# Side-chain changes in a minibinder against an actinomycete polyketide cyclase

Target sequence: MRLRDTPTVEVTARLACDPERAWALVTDIELPTRADGELQRVEWLDGATGVAMGARFRGYNASPQMGDWHTESEVVEVEDGRRWVWRVGPADAPFALWGFEVDAEGDGTVVRQWAKACPGPSPLTDFISRFPDREAAILEHRTSVWRDGMAANLAVLEQLAD

Starting binder sequence: SEDDDESLRFEIEFLVSEVHEIVSRLYEKGDPEKIKLADFLMSFYERLARGVDDPKSKVSIYQGLLRMLEEVDEGDEDEIEEAIMDMT

Predicted complex (target, then binder):
């Protein structure tokens, strides 16, 4: 596994609700704060009130290891009722892309969350640059952490949809 | 308040001094893997500290840096590397 190949991780879940409700759930950026994890609070920036092209939001994180810090994201794709994508990092050098997708299926809805690791400058690229022989192991670990976090988020959504 | 902010800035200066002392010990011991970890931690936490304006958040960040460097100095490199991977 190499970062230049932009490895992608995805999880899926089936929600016991219609697609309109599933869409409301996956576009509520505060829902990940209900899972155990780093993210404590989020806020829309610059007058934004929800998912829309170019909307920006800030996540406030806390951990014993790193203290308090924040990250910023920008919405870069919206297909209303179906999918949205946000970017972390500069437009010319992103270090992550994240997305949600919603598809009707029978009486319920399939939700997919995915994350793409990108080679833009970040703490991940800095760590890899210092330990180049460990790139595959570092990426396997990072993508495993992402998969577990996304699975926990989807489990919260499953409970809220019931 | 400004008085609370000045007290926190003094605490930051103290924490930075403690960080430099432990980093000097790590360099003196000469373990190349631990030195590479310390260099990464210094770079990562300095970037975090520059990303916040308030002294309370800076204190929290430097306290985290000191704790991680102490673990590098005393601890098992594999556990420390896993913790760093979790942070990135």
């Amino acid at each position: 596994m190499r970062l230049r190949d932009t490895p992608t991780v995805e999880v899926t879940a089936r929600l016991a609700c219609d697609p309109e409700r599933a869409w409301a759930l996956v576009t509520d950026i505060e829902l990940p704060t209900r899972a155990d994890g780093e993210l404590q609070r989020v806020e829309w920036l610059d007058g934004a009130t929800g998912v829309a092209m170019g909307a920006r939001f800030r996540g406030y994180n806390a951990s014993p290891q790193m203290g308090d810090w924040h990250t910023e994201s920008e919405v870069v794709e919206v297909e209303d009722g179906r999918r949205w994508v946000w970017r972390v990092g500069p437009a010319d050098a992103p270090f992550a892309l994240w997305g949600f997708e919603v598809d009707a299926e029978g009486d319920g809805t399939v939700v997919r969350q995915w994350a793409k690791a990108c080679p833009g400058p970040s703490p991940l690229t800095d760590f890899i640059s210092r330990f180049p022989d460990r790139e595959a192991a570092i990426l396997e670990h990072r993508t495993s952490v992402w998969r577990d976090g996304m699975a926990a988020n989807l489990a919260v959504l499953e409970q809220l949809a019931d | 308040s400004e008085d609370d902010d000045e007290s926190l800035r003094f605490e930051i200066e103290f924490l930075v001094s403690e960080v430099h002392e432990i980093v000097s010990r790590l360099y003196e011991k000469g373990d190349p893997e631990k030195i590479k970890l310390a260099d990464f931690l210094m770079s990562f936490y300095e970037r975090l500290a520059r990303g916040v304006d308030d002294p309370k958040s800076k204190v929290s960040i430097y306290q985290g840096l000191l704790r991680m460097l102490e673990e590098v100095d005393e601890g098992d490199e594999d556990e420390i590397e896993e913790a760093i991977m979790d942070m990135t």

The target was an actinomycete protein, or one domain of it, from the polyketide cyclase/dehydrase and lipid transport family. The 88-residue binder lay across the target's loop and strand around Gln65 and Met66, and its helical surface from Pro123 to Arg142, where Phe127 and Phe131 sat among charged residues.

Nothing was measured: all structures and effects on binding were computed. Each variant was built on the best design up to that point, called the current lead.

## Tyr45Phe

Tyr45, in binder helix 2, lay against the target's Gln65 and Met66 and hydrogen-bonded to the Gln65 backbone. The Tyr45Phe variant was predicted to perform worse than the current lead. It could not be placed reliably on the target, so the lost hydroxyl was only a plausible cause.

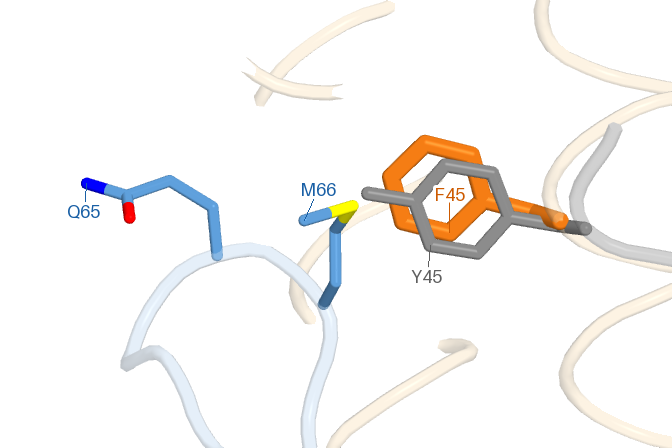
Tyr45Phe beside target Gln65 and Met66, with the old side chain gray, the new one orange and target residues blue. These views use one predicted model apiece and draw its polar contacts as dashes; the description keeps to bonds found in a majority of the models.

## Phe40Leu

The binder's Phe40, also in helix 2, rested on target Asp126, Phe127 and Arg130. Given Phe40Leu, the variant was expected to fall short of the current lead in binding. Its position was uncertain, but leucine may have been too small to cover the same surface.

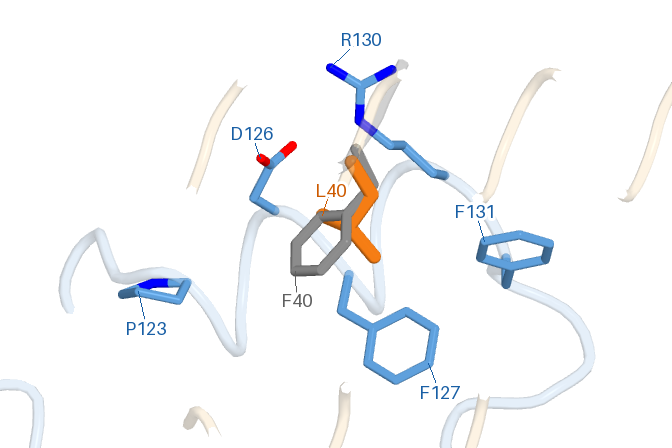
Phe40Leu with target Pro123, Asp126, Phe127, Arg130 and Phe131.

## Ser43Asp

One turn along, binder Ser43 hydrogen-bonded to target Asp126. Relative to the current lead, Ser43Asp was predicted to bind worse. No dependable complex emerged, though a carboxylate facing Asp126 would be likely to repel it.

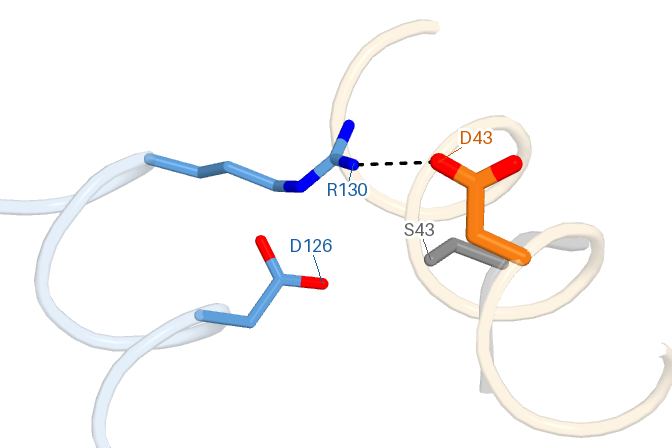
Ser43Asp with target Asp126 and Arg130.

## Lys36Met

Lys36, in binder helix 2, touched target Phe131 and hydrogen-bonded to the Arg130 backbone. The Lys36Met variant performed worse than the current lead in the predictions. Its binding geometry was unresolved; methionine offered a greasy chain but no amine, which may have cost the backbone bond.

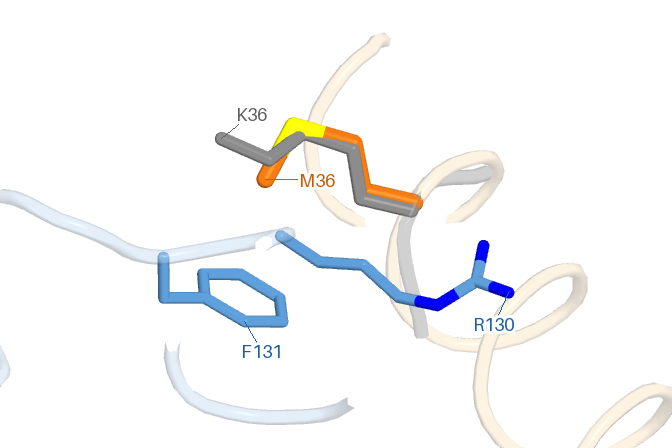
Lys36Met, laid onto the earlier design's pose, with target Arg130 and Phe131.

## Phe44Met

Phe44, in binder helix 2, packed against target Met66 and Pro123. With Phe44Met, binding was expected to fall below that of the current lead. Again no trustworthy placement was found. A flexible chain perhaps filled this space less well than a rigid ring.

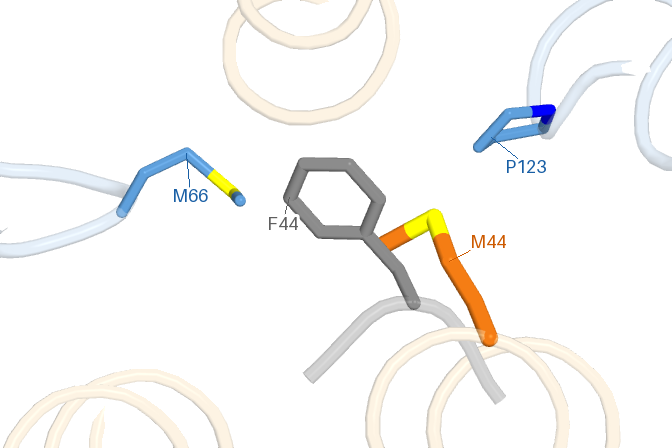
Phe44Met with target Met66 and Pro123.

## Leu48Gln

Further along helix 2, binder Leu48 touched target Met66 and Trp69. Relative to the current lead, Leu48Gln was predicted to bind better, and it was carried forward.

Gln48 kept the Trp69 contact and hydrogen-bonded to the backbone and side chain of target His70. Nearby, binder Ser60 gained a bond to target Asp68, and binder Tyr45 switched its bond to the Met66 backbone. A polar residue seemed to suit this exposed stretch of strand better than leucine.

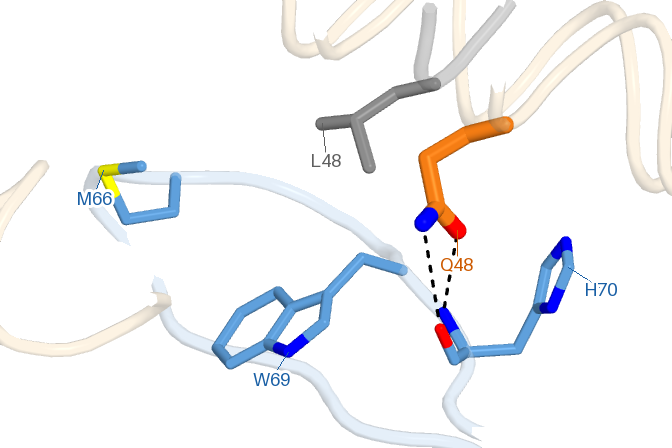
Leu48Gln with target Met66, Trp69 and His70.

## Thr88Phe

The binder's C-terminal Thr88 touched target Pro123 and Leu124, while its backbone hydrogen-bonded to Arg142. The Thr88Phe variant was predicted to outperform the current lead, and replaced it.

Phe88 kept those contacts and also packed against Phe127 and Arg142, although binder Met85 lost touch with Phe127. The larger ring probably buried more of this mostly hydrophobic patch.

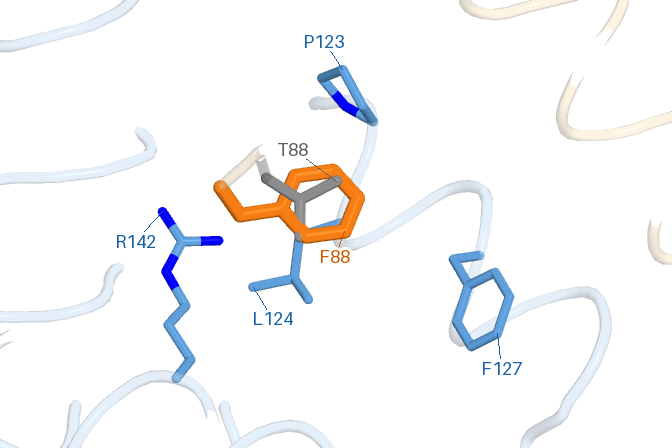
Thr88Phe with target Pro123, Leu124, Phe127 and Arg142.

## Gln48Ser

In the current lead, binder Gln48 rested on target Trp69. Given Gln48Ser, the variant was expected to roughly equal the lead in binding, and glutamine stayed.

Ser48 made no lasting contact with the target. This suggested that the earlier gain owed more to replacing leucine with a polar residue than to glutamine's particular bonds.

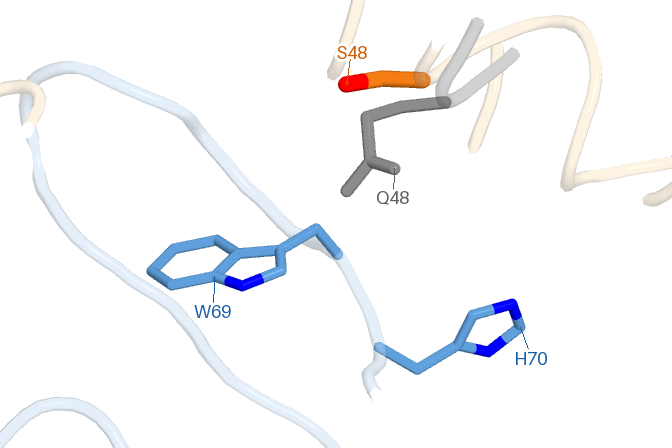
Gln48Ser with target Trp69 and His70.

## Phe44Tyr, Ser60Lys and Met68Arg

Binder Phe44 now packed on target Pro123. In binder helix 3, Ser60 hydrogen-bonded to target Asp68, and Met68 touched target Gln65. Relative to the current lead, the combination of Phe44Tyr, Ser60Lys and Met68Arg was computed to bind far better, and all three were carried forward.

Tyr44 packed against Met66 and Pro123 and hydrogen-bonded to the Met66 backbone. Lys60 formed a salt bridge with Asp68, and Arg68 added a bond to the Gln65 backbone. Each mutation supplied a plausible polar partner for this loop and strand, but this variant could not apportion the credit.

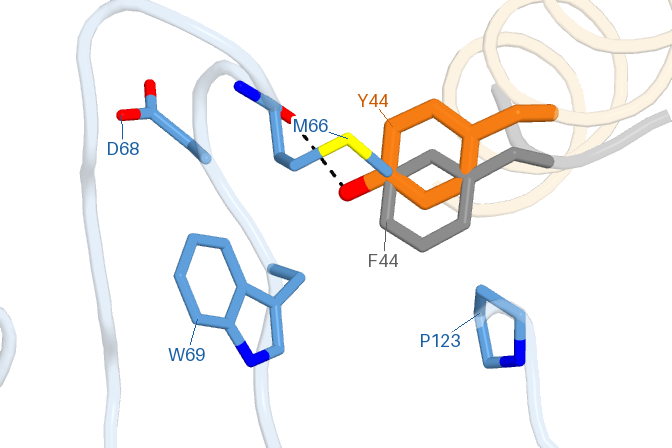
Phe44Tyr with target Met66, Asp68, Trp69 and Pro123.

## Tyr45Phe alongside Tyr44

By now, binder Tyr45 only grazed target Gln65, Met66 and Gly67. The Tyr45Phe variant was predicted to perform far worse than the current lead.

Phe45 packed on Met66, while binder Leu37 lost target Phe127 and Phe131, and binder Phe40 lost Met66. Tyrosine's faint contacts did not explain so large a drop. Its hydroxyl, favored in both backgrounds, may have helped position the binder's helices.

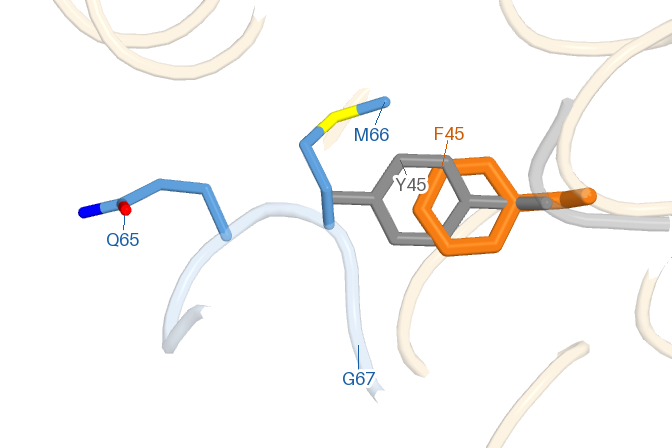
Tyr45Phe with target Gln65, Met66 and Gly67.

## Tyr44Phe

Binder Tyr44 lay against target Met66 and Pro123 and bonded to the Met66 backbone. Given Tyr44Phe, the variant was expected to fall far short of the current lead.

Phe44 kept the packing without the hydrogen bond, and the salt bridge from binder Glu33 to target Arg134 also disappeared. Because Lys60 and Arg68 remained, this reversal singled out the hydroxyl as important, probably as an anchor to the target backbone.

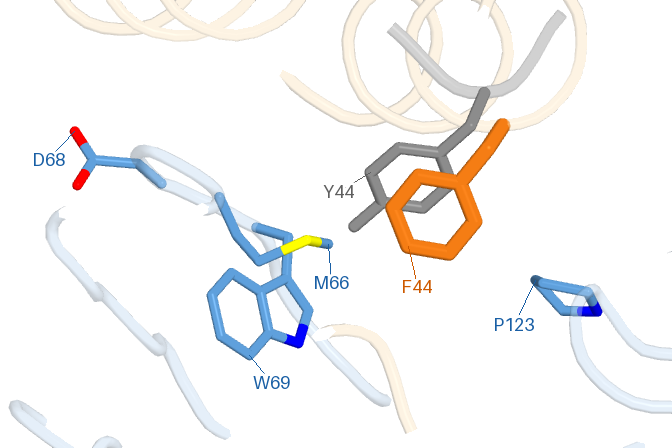
Tyr44Phe with target Met66, Asp68, Trp69 and Pro123.

## Tyr44Leu

This mutation replaced the same binder tyrosine, with its packing and its bond to target Met66. Relative to the current lead, Tyr44Leu was predicted to bind far worse.

Leu44 still touched Met66 and Pro123, but binder Phe40 lost both. As with phenylalanine, hydrophobic contact apparently could not substitute for the hydrogen bond.

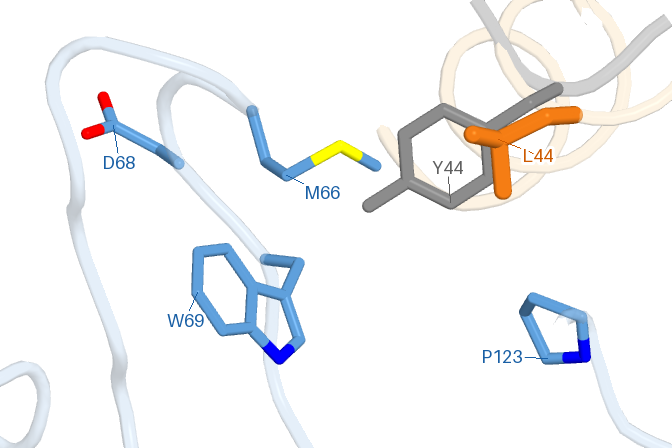
Tyr44Leu with target Met66, Asp68, Trp69 and Pro123.

## Met85Leu, Asp86Asn and Met87Phe

At the end of binder helix 4, Met85 touched target Ala137 and Asp86 touched His141; in the following loop, Met87 lay on target Met66 and Phe127. The variant carrying Met85Leu, Asp86Asn and Met87Phe was predicted to perform on par with the current lead, which was retained.

Leu85 additionally reached Arg134, Asn86 stayed on His141, and Phe87 added Gln65. Losses elsewhere, including binder Phe40's contact with Met66, may have offset the extra packing.

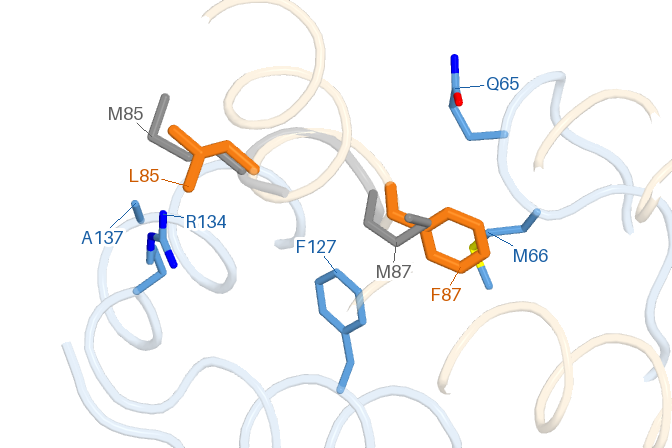
Met87Phe and Met85Leu with target Gln65, Met66, Phe127, Arg134 and Ala137.

## Leu37Phe, Asp86Asn and Met87Phe

Leu37, in binder helix 2, touched target Phe127 and Phe131, while binder Asp86 met His141 and Met87 met Met66 and Phe127. Given Leu37Phe, Asp86Asn and Met87Phe, the variant was expected to about equal the current lead, and was not adopted.

Phe37 touched only Phe127, while Asn86 and Phe87 sat as in the previous variant. The added aromatic bulk seemed to redistribute packing without improving it.

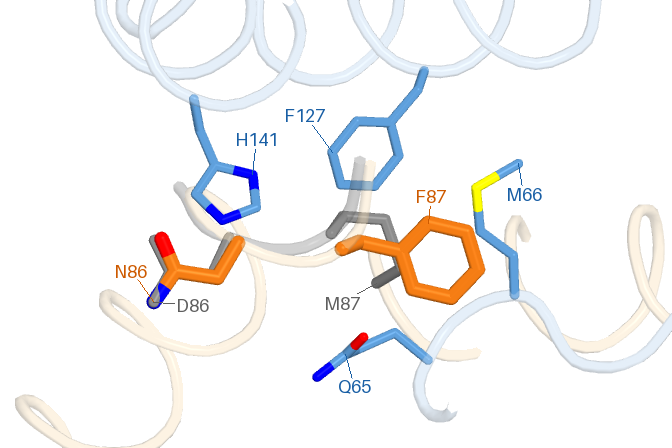
Met87Phe and Asp86Asn with target Gln65, Met66, Phe127 and His141.

## Met87Phe

Here only binder Met87, lying on target Met66 and Phe127, was changed. Relative to the current lead, Met87Phe was computed to bind about the same, so methionine stayed.

Phe87 again added Gln65, but binder Leu37 lost Phe131 and Phe40 lost Met66. Binder Lys36 also came near the like-charged target Arg134, as in every Phe87 variant. These shifts may have canceled any gain.

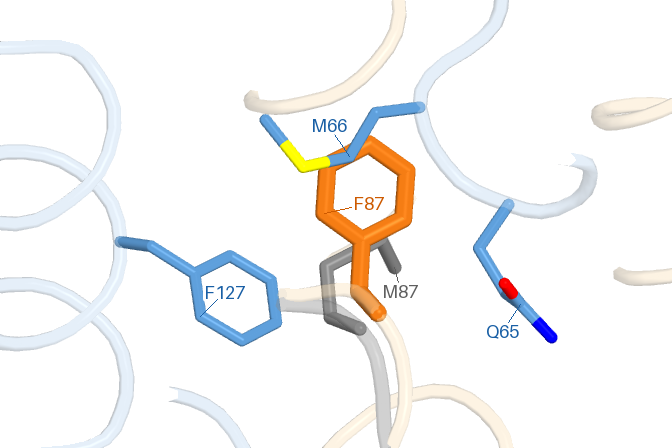
Met87Phe with target Gln65, Met66 and Phe127.

## The final design and what the target favored

The best design carried Phe44Tyr, Leu48Gln, Ser60Lys, Met68Arg and Thr88Phe. It was predicted to bind far better than the starting binder, with a confidently modelled interface.

Final binder sequence: SEDDDESLRFEIEFLVSEVHEIVSRLYEKGDPEKIKLADFLMSYYERQARGVDDPKSKVKIYQGLLRRLEEVDEGDEDEIEEAIMDMF

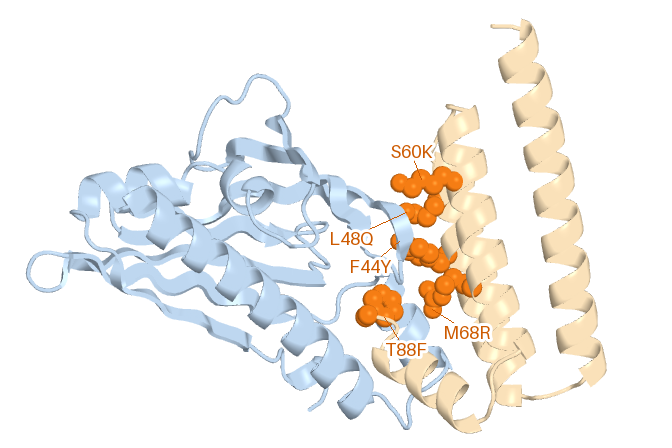
The final complex, with the target pale blue, the binder pale orange and side chains that differ from the start as orange spheres.

The predictions favored a hydrophobic center over target Met66, Pro123, Leu124, Phe127 and Phe131. Aromatic rings suited binder positions 40 and 88, with Leu37, Ile84 and Met87 filling in. Further changes at binder positions 37 and 85 to 87 brought no predicted benefit.

Along the target's loop and strand, they favored polar partners: clearly tyrosine at binder position 44, and glutamine or serine at 48. Lys60 and Arg68 complemented target Asp68 and the Gln65 backbone, though neither was tested alone. Binder Glu33 and Glu81 paired with target Arg134, and Arg67 bonded to the Pro64 backbone, all untested.

The predictions argued against removing the hydroxyl from binder Tyr44 or Tyr45, shrinking Phe40, replacing Lys36 with methionine, or placing an acid at position 43 opposite target Asp126.